A nanobody against the rhodanese domain-containing protein of Imtechella halotolerans

The nanobody covered a patch of this protein where a strand, a loop and a short helix came together. Aromatic and aliphatic side chains lay there among exposed backbone groups, with aspartates at the margin. All structures and outcomes here were computed rather than measured, each effect coming from a comparison of how favorably the predicted interfaces were rated.

Target sequence: MKLRVLNFFSMKNNEWLLVIFLLITGVLYSQSNVKTISITEYKMSKGRKYPLIDLRTAQEYEEGHLKRSNNIDFTYSGFALMFVDFKKTTPMYLYCRTGNKSAKAAAILDSLGFKKIINLDGGVERWKEAGLPLVRD

Starting nanobody: QVQLVESGGGLVQPGGSLRLSCAASGSISSLKVVGWYRQAPGEQRESVASMNSADITEYADSVKGRFTISRDNAKNTVALQMNSLKPEDTAVYYCHAVRRIRGRFYHYWGQGTQVTVSS

Predicted complex (target, then binder):
Amino acid sequence: MKLRVLNFFSMKNNEWLLVIFLLITGVLYSQSNVKTISITEYKMSKGRKYPLIDLRTAQEYEEGHLKRSNNIDFTYSGFALMFVDFKKTTPMYLYCRTGNKSAKAAAILDSLGFKKIINLDGGVERWKEAGLPLVRD
Amino acid sequence: QVQLVESGGGLVQPGGSLRLSCAASGSISSLKVVGWYRQAPGEQRESVASMNSADITEYADSVKGRFTISRDNAKNTVALQMNSLKPEDTAVYYCHAVRRIRGRFYHYWGQGTQVTVSS
């Protein structure tokens, strides 16, 4: 790949377009397949179609979780192994207690080739603050 | 549905070895993941080792190179070979399994077996 050294004062309009294209390509290359939305925007009907992953500990999950979520503890040594048979093109929704673990988990899943990852920011704490329902099944 | 029973814990000197075994009441070949957790007094339960149905394994960094998970599908057992044991490996060790049924994950836990490493 020939990255041209651009002379700032002698560049023509087309050379500026090439520079802009390379910068945009670099930005797009650094873009992730992770979209972050507030957990309060999550529609529980999505759980009928798309995986919803609760990344908290088993104890936290047992005390209350979003309906139709699957518990996959982020600190589990087999965390990545739990995702091998998921379809990588299907949207996947992640949450944890506050959003920190789920952002990290989303980055890992992105690196594993998942194409549509939705991080639910604010986690179960924001869900509870909004008065939204939990289950214990 | 799946019952797990651990055995093989005990007292061992530092540098010693133990082999833990976990007997399952159902076929372990159909389980998504099998593994081991441990919990020391006053500590959070932590994952130690895991293995999926394709025999791909993962380990906690603190035990890599010293512990080996294995399974015997014919006997429905999961084992943890623990070598070069250290006092910090002292904990209750729990067998763990995950079954996936219609996209839903089900977690099963044994009652635990004590491992004590002291001089």

Residues are numbered sequentially along each chain, not by an antibody convention. At the start, the nanobody's CDR3 ran beside the target strand N70 to I72, CDR2 and nearby framework residues met the target loop Y76 to G78, and all three CDRs reached the helix bearing target L81 and M82. Each replacement was made in the running best and compared with it.

The first variant, V98->I in CDR3, ranked about level with the starting design and was not kept. Both side chains rested against target M82, so the extra carbon seemed to fit without finding a new partner.

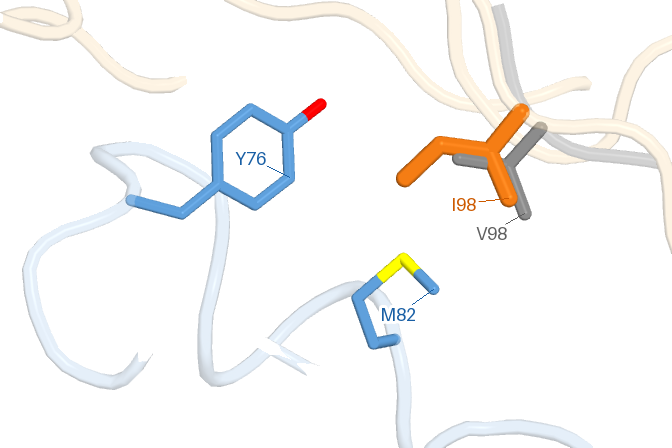
V98->I near target Y76 and M82, with the old side chain in gray, the new one in orange and target residues in blue. Throughout, dashed lines are the polar contacts of just the one model drawn; only those that persist from model to model count as bonds in the text.

N52->D in CDR2 was expected to enhance affinity, and this variant became the running best. Aspartate lay against target L81 just as asparagine had. The two are nearly identical in shape, which points to the added charge or altered hydrogen bonding, but the contacts did not explain the gain.

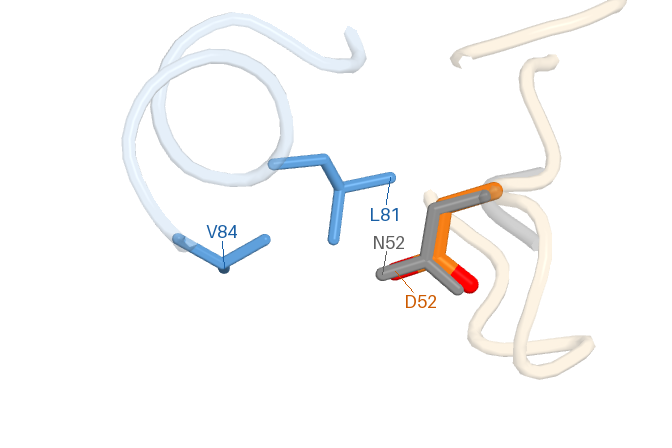
N52->D near target L81 and V84.

With V98->Y, the design ranked far lower, and the replacement was dropped. Valine had touched target M82, whereas the tyrosine variant could not be placed reliably on the target. Since isoleucine had been tolerated, the space probably accommodated a compact aliphatic group but not a long phenolic ring.

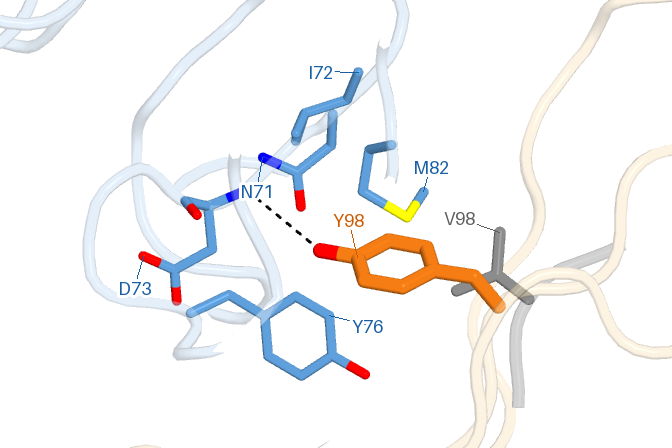
V98->Y near target I72, Y76 and M82.

F105->R in CDR3 was expected to reduce affinity sharply and was discarded. The phenylalanine had nestled among target N70, I72, M82 and F86 while its backbone hydrogen-bonded to N70. No dependable complex emerged with arginine, plausibly because it brought a charge into a largely nonpolar hollow.

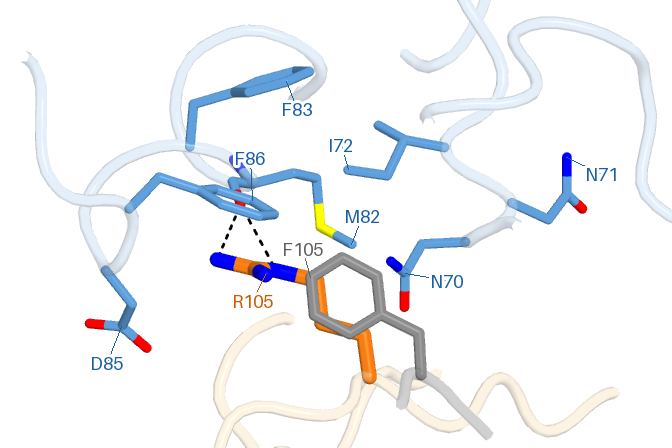
F105->R among target N70, I72, M82, D85 and F86.

The variant F105->H ranked lower than the running best and was set aside. Histidine preserved the backbone bond, touched the same target residues and added a hydrogen bond to N70. That bond apparently did not make up for exchanging a hydrophobic ring for a smaller, more polar one.

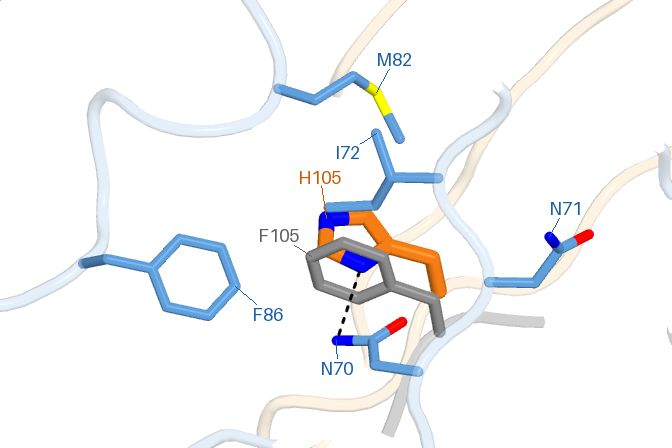
F105->H among target N70, I72, M82 and F86.

F105->Q ranked far lower, so phenylalanine stayed. Its seat against target I72, M82 and F86 gave way to an uncertain binding arrangement. Glutamine is neutral, so charge alone could not account for the losses here. Together, the variants suggested that the hollow favored a flat ring, preferably a nonpolar one.

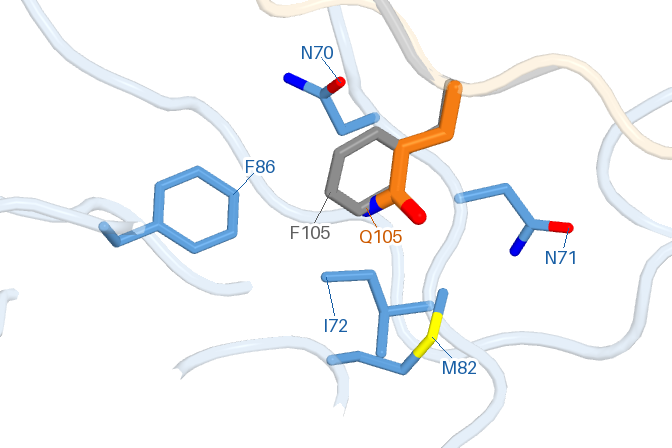
F105->Q among target N70, I72, M82 and F86.

In CDR1, K32->N was expected to reduce affinity greatly and was not adopted. Lysine had lain along target M82, donated a hydrogen bond to its backbone and formed a salt bridge with target D85. Asparagine has neither that reach nor that charge, and the variant's position on the target was left in doubt.

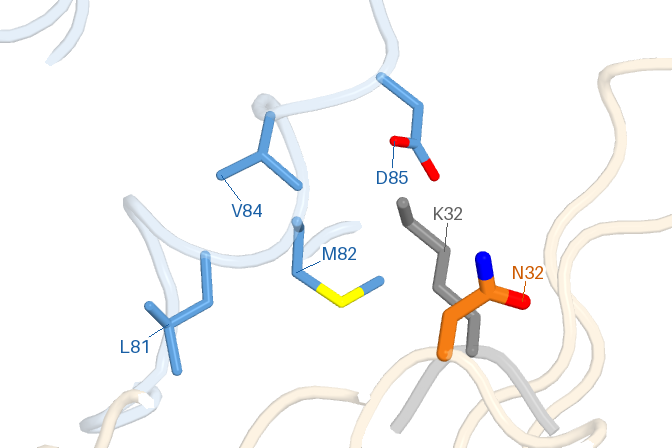
K32->N near target L81, M82 and D85.

H96->Q in CDR3 ranked lower and was not retained. Histidine had leaned against target Y76, and glutamine kept that contact while adding a hydrogen bond to it. Elsewhere, nanobody R100 lost touch with target F86. Either that loss or the removal of a ring beside the tyrosine may have outweighed the new bond.

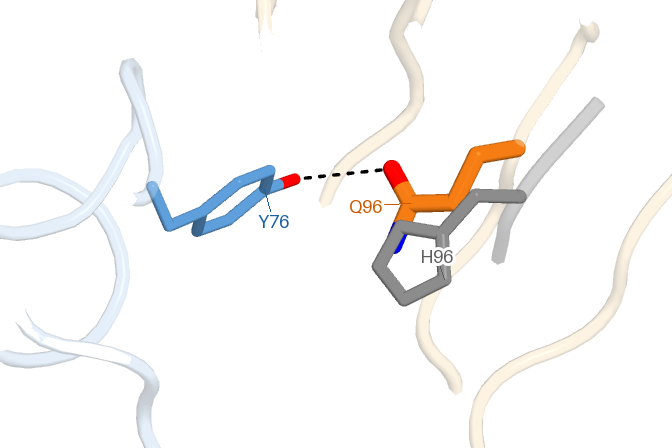
H96->Q beside target Y76.

G103->T in CDR3 left the expected affinity essentially unchanged, and glycine remained. Threonine maintained the backbone bond to target N70 and reached target P51. Nanobody K32 moved its hydrogen bond from the backbone of target M82 to that of L81 and settled against D85, while nanobody R104 traded its salt bridge with target D137 for a hydrogen bond to N70. These gains and losses appeared to balance.

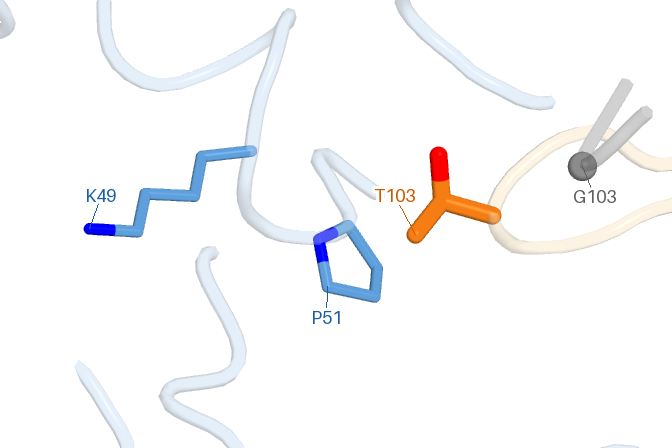
G103->T near target K49 and P51.

A much lower ranking followed K32->T, which was dropped. The lysine's links to target M82 and D85 were replaced by no trustworthy interface. A short, branched, neutral side chain was presumably unable to span the distance to the aspartate.

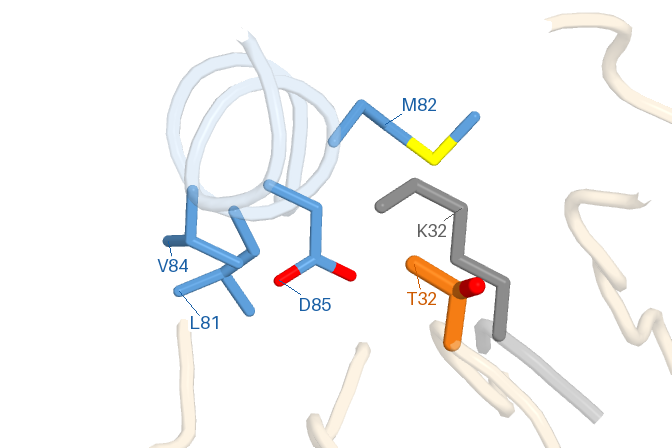
K32->T near target M82, V84 and D85.

K32->D was expected to reduce affinity steeply, and lysine was retained. Again the complex could not be modelled with confidence. Aspartate might have repelled target D85, the lysine's former partner, but the neutral replacements had fared badly too. The likelier common cause was the loss of a long, positively charged side chain.

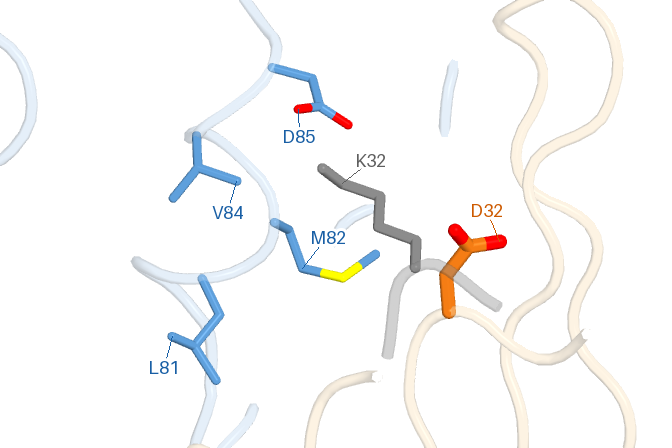
K32->D near target M82, V84 and D85.

A54->R in CDR2 ranked higher and joined N52->D in the running best. Alanine had made no consistent contact, whereas arginine grazed target L81 and V84. Its long aliphatic stem may have extended the interface along the helix, although such light contact explained the improvement only in part.

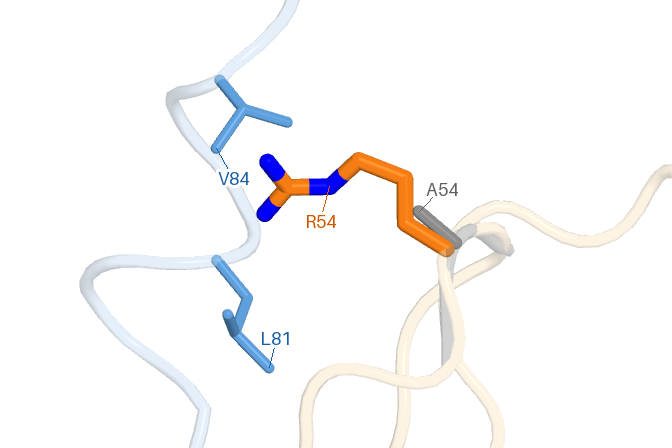
A54->R near target L81 and V84.

V33->M in CDR1 was expected to enhance affinity substantially and was carried forward. Valine had touched target Y76 and M82, and methionine reached L81 as well. Its longer, flexible, nonpolar side chain probably filled the space between the target's loop and helix more completely. The gain came even though nanobody R100 lost its contact with target F86.

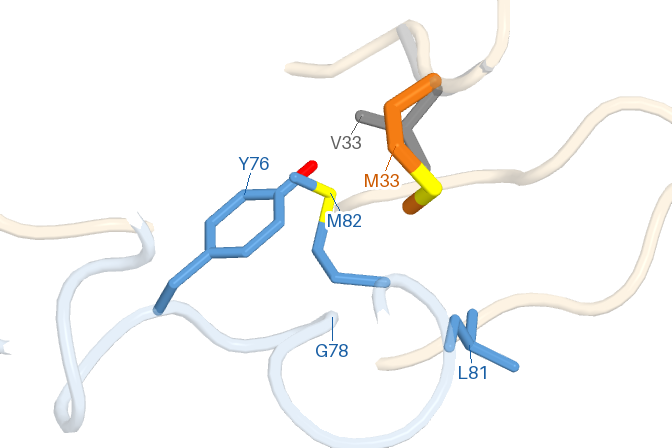
V33->M among target Y76, G78, L81 and M82.

D52->I ranked far below the running best, so aspartate stayed. Isoleucine added target Y76 to the existing contact with L81, and nanobody S50, E58 and R100 gained hydrogen bonds to target Y76, S77 and the backbone of D85, respectively. However, nanobody M33 parted from target L81, Y37 parted from target Y76, and S47 lost its bond to the backbone of target S77. A branched hydrophobic group seemed to disturb its neighbors' fit where the small, polar asparagine and aspartate had not.

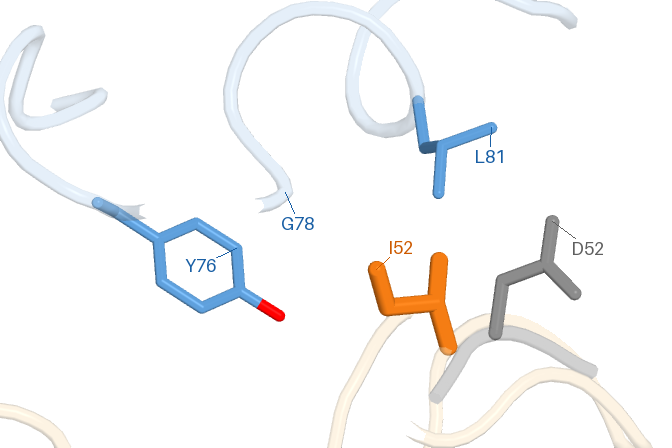
D52->I near target Y76, G78 and L81.

The ranking hardly moved with R104->T in CDR3, and the replacement was not taken up. Arginine's salt bridge with target D137 disappeared, and threonine only brushed target N70. As the G103->T variant had also suggested, this bridge seemed dispensable, perhaps because water competes well for charges at the edge of an interface.

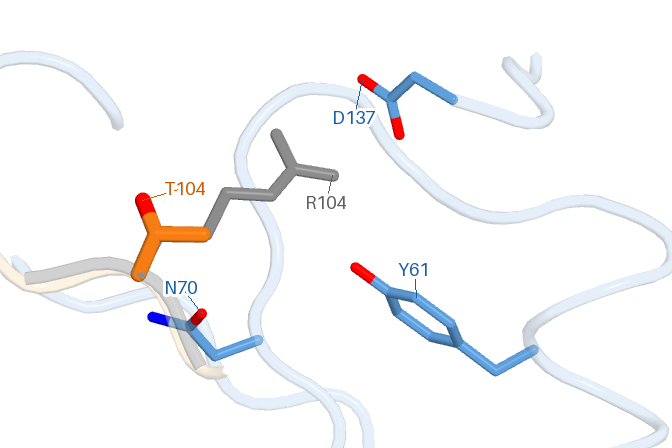
R104->T near target Y61, N70 and D137.

I56->E in CDR2 was expected to have little effect on affinity, and isoleucine was kept. Both residues lay against target L81. Glutamate could presumably supply that contact through its methylene groups while leaving its charge in solvent.

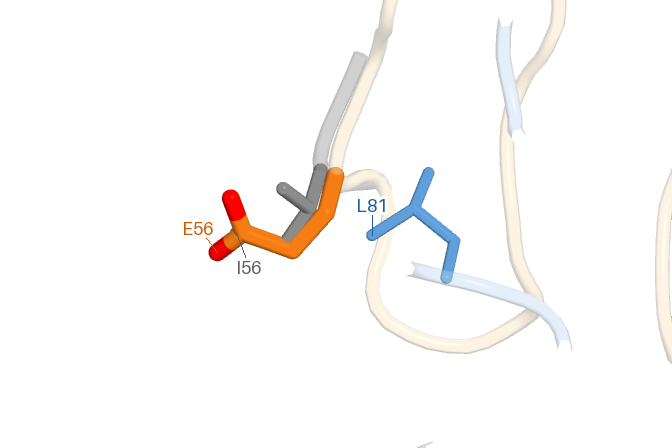
I56->E beside target L81.

The best design overall carried V33->M + N52->D + A54->R. It ranked far higher than the starting nanobody, and its interface was predicted with confidence.

Final nanobody: QVQLVESGGGLVQPGGSLRLSCAASGSISSLKMVGWYRQAPGEQRESVASMDSRDITEYADSVKGRFTISRDNAKNTVALQMNSLKPEDTAVYYCHAVRRIRGRFYHYWGQGTQVTVSS

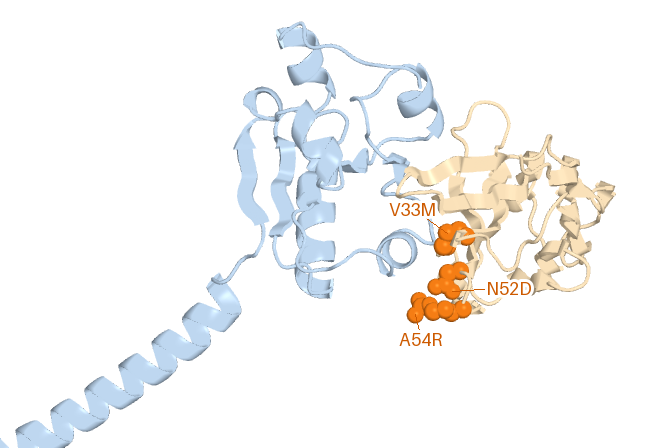
The final complex, with the target in pale blue, the nanobody in pale orange and the side chains that differ from the start as orange spheres.

The predictions favored a binder that covered the target's nonpolar surface closely and secured it with a well-placed charge. At nanobody position 105 they favored phenylalanine in the hollow formed by target I72, M82 and F86, and at 33, methionine spanning target Y76, L81 and M82. At 32 they favored lysine, reaching target D85 and the helix backbone. The supporting nanobody positions did best with valine or isoleucine at 98, histidine at 96, aspartate at 52 and arginine at 54. Hydrogen bonds from nanobody S47 and S50 to the target loop, and from H107 to the target strand, were present in the final design, but these residues were never varied.

Nanobody positions 56, 103 and 104 each tolerated a quite different residue. The choices to avoid, by these predictions, were polar or charged side chains at 105, short ones at 32, a bulky ring at 98 and a branched hydrophobic group at 52. Added hydrogen bonds did not rescue variants that gave up a well-fitted ring or unsettled the packing around target Y76 and L81.